Editing a nanobody against ribosomal protein bL21

The target was the large ribosomal subunit protein bL21 from Planctomycetota.

Target sequence: MYAIIDNGGKQYKVRTGDEVQVDLMDAEEGELIEFDRVLMVGGNGEARIGTPALFGARVLAEVIRHEKGPKLTMMRFQATKTRQAKKGHRQKYTCVLIREIHPE

Starting nanobody, numbered sequentially along the chain: EVQLVESGGGLVQAGGSLRLSCAASGFTVSSYNMYWYRQAPGKEREWVAAILSDGSTRYADSVKGRFTISRDNSKNTVYLQMNSLKPEDTAVYYCNVLLKDDDGDANEYWGQGTQVTVSS

Co-folded model of the target and the binder:
Amino acid sequence: MYAIIDNGGKQYKVRTGDEVQVDLMDAEEGELIEFDRVLMVGGNGEARIGTPALFGARVLAEVIRHEKGPKLTMMRFQATKTRQAKKGHRQKYTCVLIREIHPE
Amino acid sequence: EVQLVESGGGLVQAGGSLRLSCAASGFTVSSYNMYWYRQAPGKEREWVAAILSDGSTRYADSVKGRFTISRDNSKNTVYLQMNSLKPEDTAVYYCNVLLKDDDGDANEYWGQGTQVTVSS
């Protein structure tokens, strides 16, 4: 059984036991959270598809850690002069362990 | 070495009670979320109950009001008190913890499981 969740405008396909990297969340490591915007549940038998979401469906997850992605270098041009400025950026993520999928 | 050892399973009549124990070694149970899962033959493993590091508890809807998770920090042991047992509760019950290693990665640990059989 799997679910497709919507978190922060992005969709993730998840199964119980998966470690999933989502956009940074305001949650502490070890916190047990619920994703309550579930778009679809499927896997073994009849799929349930939300319009747009399945009310009552939720996904239980444990926050493992927060982490930064690879360092990205951005180049910028100033309009008054041709000048490049380097700025580092690292996307921030929250890793969670999927504990349970509640289809309803 | 991290170890989880479940005990207390057995055969019980419907409506009966049973208490499972999960003895832990290699870590302190009060520092982590501790979980009970169960798996019936031919089914996926399902979550049953959790006791969080702060002592709060959560339960699957199917067991709310019948099962109680607790811990004894002096014995480093987690318990699952199961009351009003039904044939549908027949499964192997597993204790589980998620620990962080030295690299910051999380590792799940599972016990061997203890069989609970509820006869009608």

All structures and binding outcomes described here were predicted by computer rather than measured.

Round 1 made the edit p.Asn33Ser in CDR1 of the starting design, which served as the current lead. The binder's Asn33 had hydrogen-bonded to the backbone of target Gly30 and rested against target Glu62. The binder carrying this edit was predicted to fall far short of the current lead in binding the target. It could not be placed on the target with confidence, so no new contacts could be assigned. Serine is polar but shorter than asparagine, and its hydroxyl probably could not bridge the same distance.

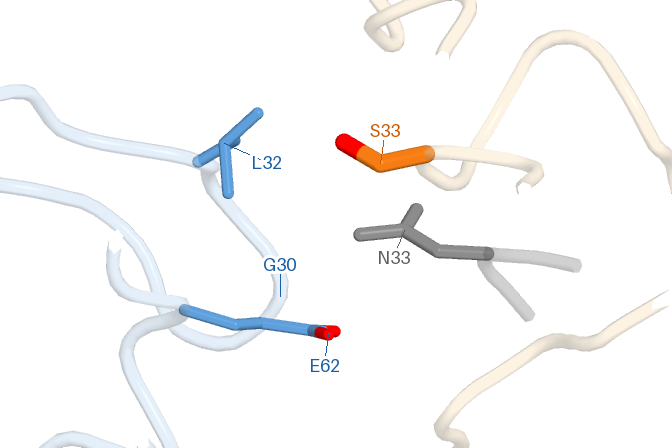
The p.Asn33Ser edit near target Gly30, Leu32 and Glu62, with the old side chain in gray, the new one in orange and target residues in blue. Each close-up shows one of several predicted models, with close polar atoms joined by dashes; some don't hold up in repeat predictions, and the text doesn't count them.

Round 2 tried p.Asn33Gly, removing the side chain that had reached target Gly30 and Glu62. With glycine in place, the binder was expected to bind far worse than the current lead. Again no reliable complex emerged. Glycine offers no side chain for hydrogen bonding or packing, and together with the serine result this suggested that the site depended on the length and polarity of the amide.

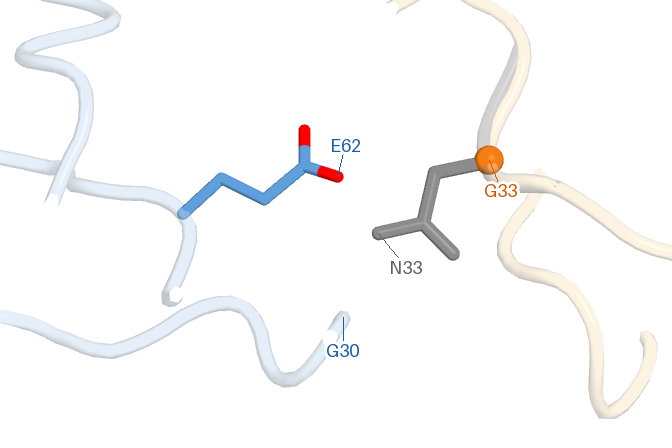
The p.Asn33Gly variant laid onto the earlier design's pose, with target Gly30 and Glu62.

Round 3 introduced p.Gly104Asn in CDR3, where the binder's glycine had only grazed target Arg65. Modelled in complex with the target, the variant appeared to be a stronger binder, and it became the current lead. Asn104 lay against Arg65 and formed a hydrogen bond to it through the binder's backbone, while a hydrogen bond from binder Glu44 to target Asn44 disappeared. The added side chain probably gave the arginine a surface to rest on, and replacing a flexible glycine may also have steadied the loop.

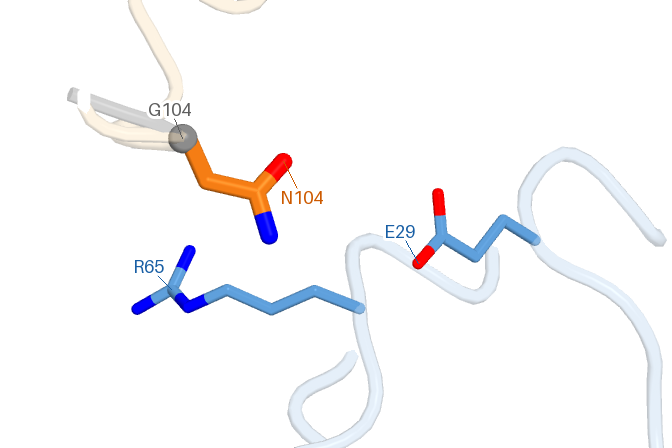
The p.Gly104Asn edit with target Glu29 and Arg65.

Round 4 tested p.Lys100Gly, also in CDR3. The binder's Lys100 had formed a salt bridge with target Glu29, donated a hydrogen bond to the backbone of target Ile64 and leaned on that same residue. The predicted change in binding was a large decrease, and the variant had no dependable position on the target. Lysine combines a long hydrocarbon stem with a positive tip, so glycine presumably gave up packing and charge pairing at once.

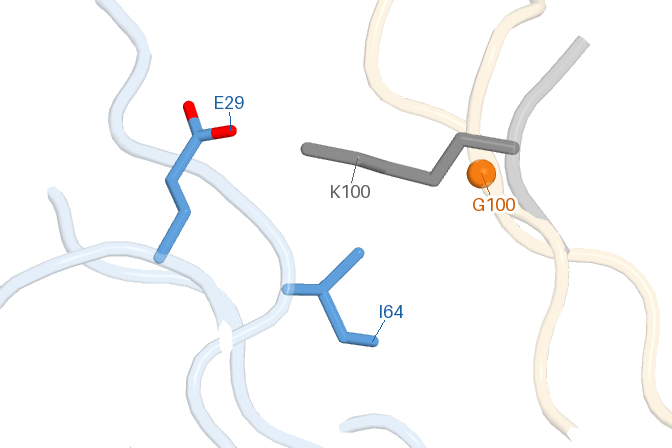
The p.Lys100Gly variant laid onto the earlier design's pose, with target Glu29 and Ile64.

Round 5 made p.Lys100Asp, putting a short acidic residue in place of the lysine that had engaged target Glu29 and Ile64. This binder was predicted to underperform the current lead by a wide margin. Its placement was too uncertain to describe. Aspartate would bring a negative charge toward Glu29, but since glycine had also fared badly, losing the lysine may have been enough without any repulsion.

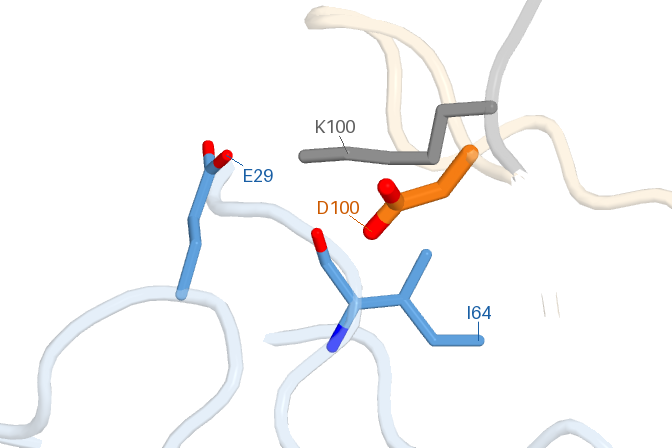
The p.Lys100Asp variant laid onto the earlier design's pose, with target Glu29 and Ile64.

Round 6 turned to p.Leu98Trp in CDR3. The binder's Leu98 had nestled against target Ile64 and Leu97, a hydrophobic patch formed by strand residues. With tryptophan in place, predicted binding was far worse, and no trustworthy arrangement of the complex was found. Tryptophan is also hydrophobic, so the likelier difficulty was shape: its broad, rigid ring may not have fitted the space that leucine occupied.

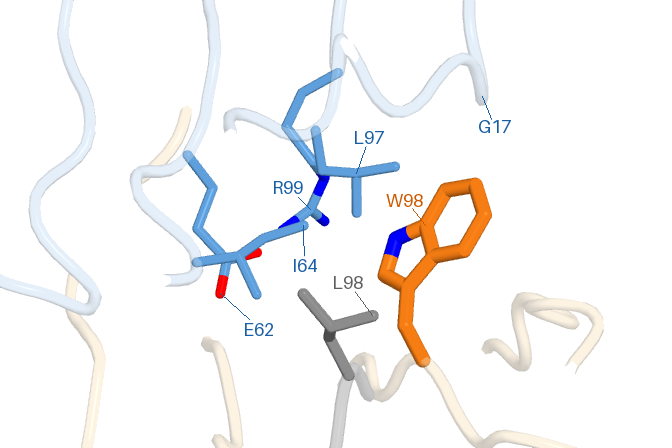
The p.Leu98Trp edit with target Gly17, Glu62, Ile64, Leu97 and Arg99.

Round 7 reversed a charge in CDR2 with p.Arg58Glu. The binder's Arg58 had lain against target Leu32 and formed a salt bridge with target Glu34. In the modelled complex, the variant seemed a weaker binder than the current lead. Glu58 still touched Leu32, but the salt bridge was gone, as was a hydrogen bond from binder Tyr37 to target Arg99. An acidic side chain was probably a poor neighbour for Glu34, although the change at Tyr37 could also have contributed.

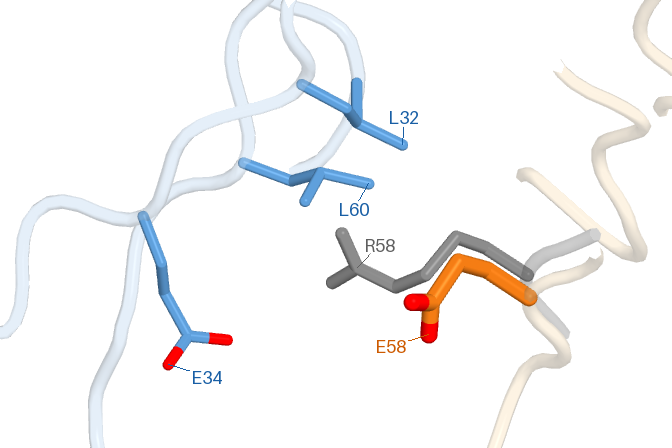
The p.Arg58Glu edit with target Leu32, Glu34 and Leu60.

Round 8 examined p.Tyr35His in CDR1. The binder's Tyr35 had contacted target Leu32, Glu62 and Arg99, with a hydrogen bond to Glu62. The computed change in binding was an increase, and this variant became the current lead, retaining Asn104. His35 gave up the Leu32 contact but hydrogen-bonded to both Glu62 and Arg99 while staying against the arginine. Elsewhere, binder Asp61 gained a hydrogen bond to target His102, and binder Tyr37 lost its bond to the backbone of Arg99. Histidine's ring can donate a hydrogen bond at one nitrogen and accept at the other, which plausibly suited a site between an acidic and a basic residue.

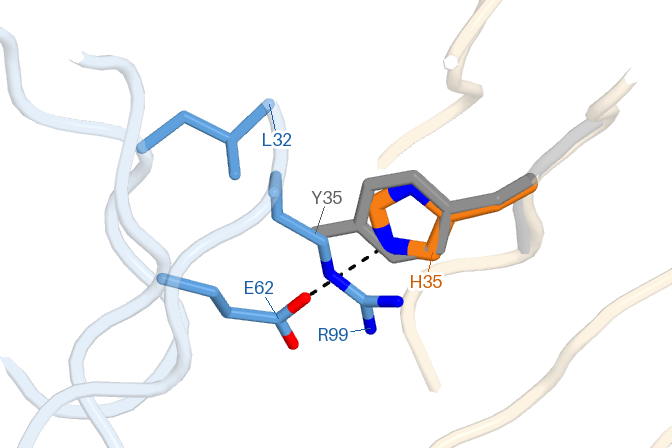
The p.Tyr35His edit with target Leu32, Glu62 and Arg99.

Round 9 made p.Tyr32Asn, at a CDR1 position where the binder's tyrosine had no persistent contact with the target. The binder carrying it was predicted to outperform the current lead and took its place, now holding Asn32, His35 and Asn104. Asn32 made no lasting contact either, so the contacts did not explain the gain. An indirect effect on the loop that presents binder Asn33 was possible, but remained conjecture.

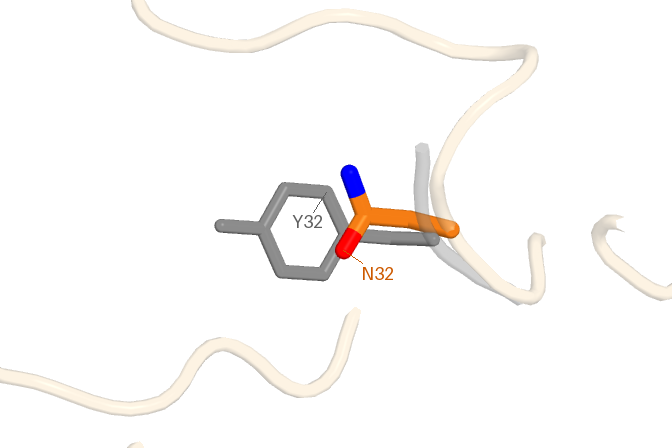
The p.Tyr32Asn edit, with no target residue close enough to be drawn.

Round 10 tried p.Lys100Ala, trimming to a methyl group the side chain that had paired with target Glu29 and contacted Ile64. With alanine in place, the binder was expected to bind far less well, and it could not be positioned reliably. Alanine has neither the backbone flexibility of glycine nor the negative charge of aspartate, so this result pointed to the missing lysine as the common cause.

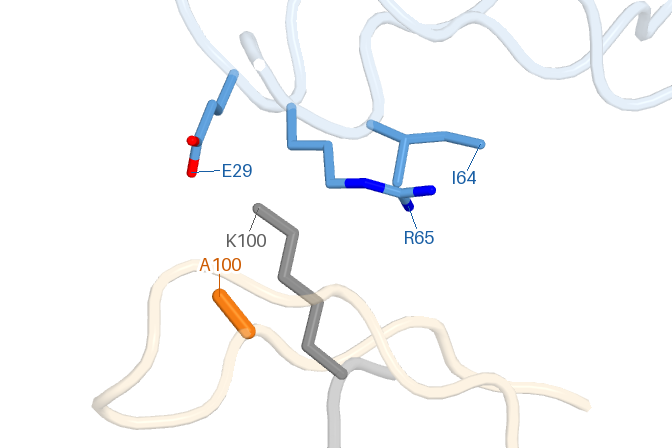
The p.Lys100Ala edit with target Glu29, Ile64 and Arg65.

Round 11 introduced p.Leu98Phe where the binder's leucine had met target Ile64 and Leu97. As modelled, the variant was a much weaker binder than the current lead, with no well-defined complex. Phenylalanine is smaller than tryptophan, yet it too is flat and rigid. The two results suggested that this patch preferred a compact, branched aliphatic side chain to an aromatic one.

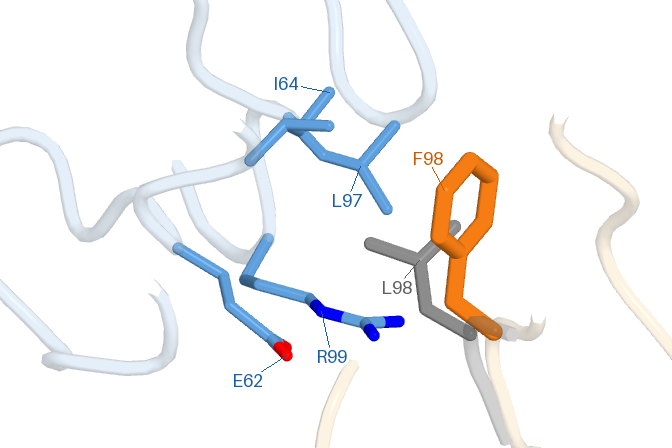
The p.Leu98Phe variant laid onto the earlier design's pose, with target Glu62, Ile64, Leu97 and Arg99.

Round 12 tested p.Lys100Glu, again replacing the binder's link to target Glu29 and Ile64. Predicted binding showed a large decrease, and the variant's position on the target was unresolved. Glutamate restores some of lysine's length, but its carboxylate can neither pair with Glu29 nor donate a hydrogen bond to the backbone. Length without the positive tip was apparently insufficient.

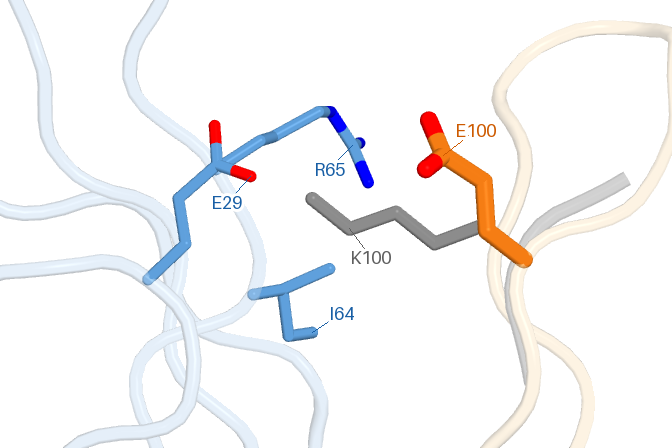
The p.Lys100Glu edit with target Glu29, Ile64 and Arg65.

Round 13 made p.His35Thr. The binder's His35 had hydrogen-bonded to target Glu62 and Arg99 and lain against the latter. The threonine variant was predicted to trail the current lead badly in binding, and it yielded no credible complex. Threonine can form hydrogen bonds, but it is short and branches close to the backbone. It probably lacked the reach and the flat packing surface that both tyrosine and histidine had supplied.

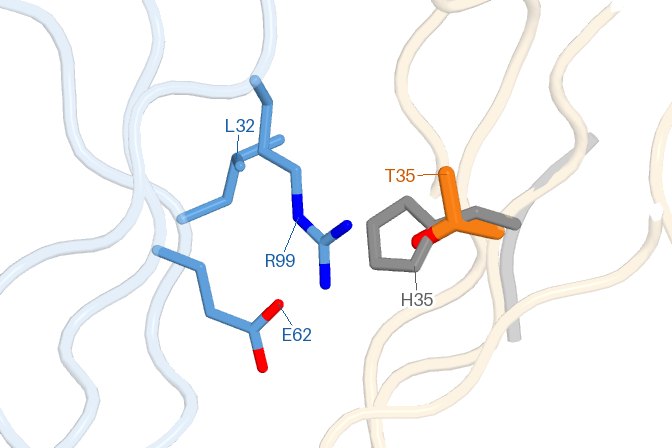
The p.His35Thr edit with target Leu32, Glu62 and Arg99.

Round 14 examined p.Arg58Tyr. In the current lead, the binder's Arg58 rested on target Leu32 but no longer showed the salt bridge to Glu34. With tyrosine in place, the binder was expected to bind worse. Tyr58 kept the Leu32 contact, while binder Trp47 lost its packing against target Arg99 and binder Asp61 lost its hydrogen bond to target His102. Both replacements for this arginine had thus preserved the local packing but disturbed other contacts, suggesting that it helped to maintain the wider fit.

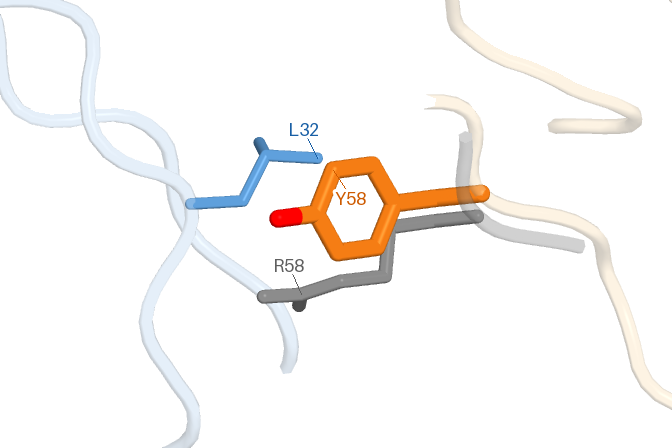
The p.Arg58Tyr edit with target Leu32.

Round 15 enlarged a CDR3 side chain with p.Ala106Leu. The binder's Ala106 had sat against target Ile64. Modelled with the target, the variant appeared a far weaker binder. Leu106 still touched Ile64, but binder Glu108 no longer lay against target Leu97, and the bond from binder Asp61 to target His102 was lost. With binder Leu98 and Lys100 already gathered around Ile64, the extra bulk may have nudged the binder out of alignment.

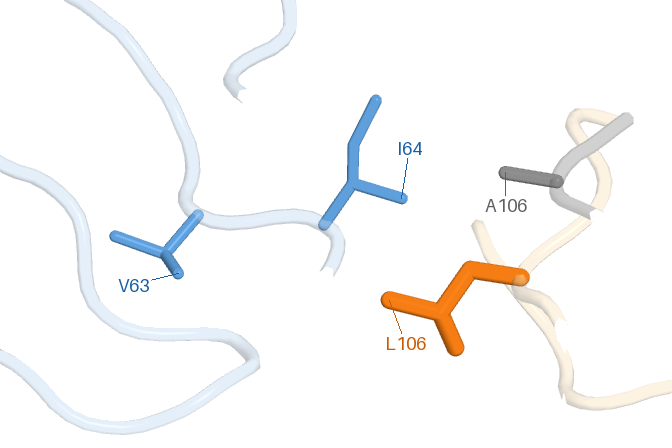
The p.Ala106Leu edit with target Val63 and Ile64.

Round 16 applied p.Asn33Ser to the current lead. Here the binder's Asn33 had hydrogen-bonded to target Glu62 as well as to the backbone of Gly30, and had also packed against Glu62. The computed change in binding was a large decrease, with no reliable placement on the target. As in round 1, serine was probably too short, and the edits accumulated since then did not compensate.

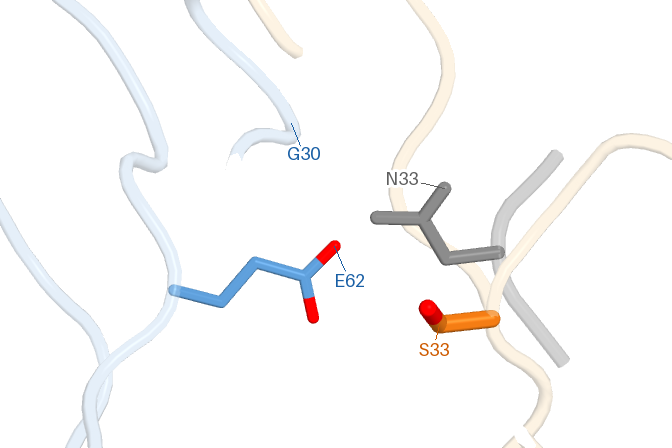
The p.Asn33Ser edit with target Gly30 and Glu62.

The best design overall was the one from round 9, carrying p.Tyr32Asn/p.Tyr35His/p.Gly104Asn. It was predicted to bind far better than the starting nanobody, and its interface was modelled with confidence.

Final sequence: EVQLVESGGGLVQAGGSLRLSCAASGFTVSSNNMHWYRQAPGKEREWVAAILSDGSTRYADSVKGRFTISRDNSKNTVYLQMNSLKPEDTAVYYCNVLLKDDDNDANEYWGQGTQVTVSS

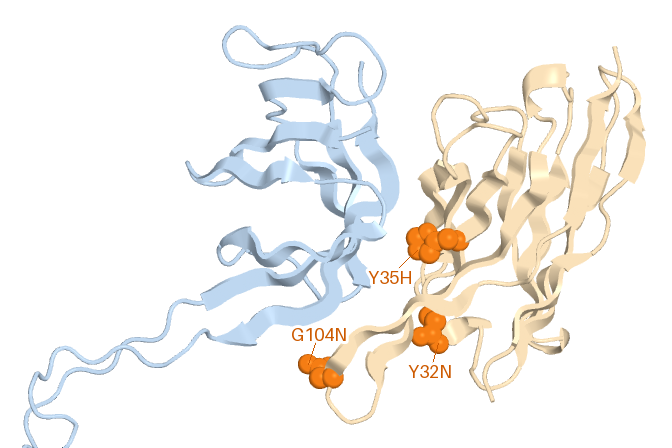
The whole final complex, with the target in pale blue, the binder in pale orange and the side chains that differ from the start as orange spheres.

The predictions favored a binder that met the target's Glu62 and Arg99 with well-placed polar groups. Histidine at binder position 35 served both, and asparagine at 33 linked Glu62 with the backbone of target Gly30. Around target Ile64, they favored leucine at binder position 98, a small alanine at 106, and lysine at 100, whose positive tip reached target Glu29. Arginine was preferred at binder position 58, beside target Leu32. Asparagine was favored at binder positions 32 and 104, although neither made a steady contact in the final model.

Other binder residues supported the modelled interface but were never varied. Tyr37, Asn96 and Glu108 made polar contacts with target Arg99, Trp47 covered target Leu60, Arg99 and Glu100, and Leu52 touched target Leu32. Asp61 engaged target Arg58 and His102, and Glu44 bonded to the backbone of target Met1.

The predictions disfavored shortening the binder's side chain at 33, placing threonine at 35, or exchanging the arginine at 58 for glutamate or tyrosine. They also weighed heavily against small or acidic residues at 100, and against crowding target Ile64 with an aromatic ring at 98 or a bulkier side chain at 106.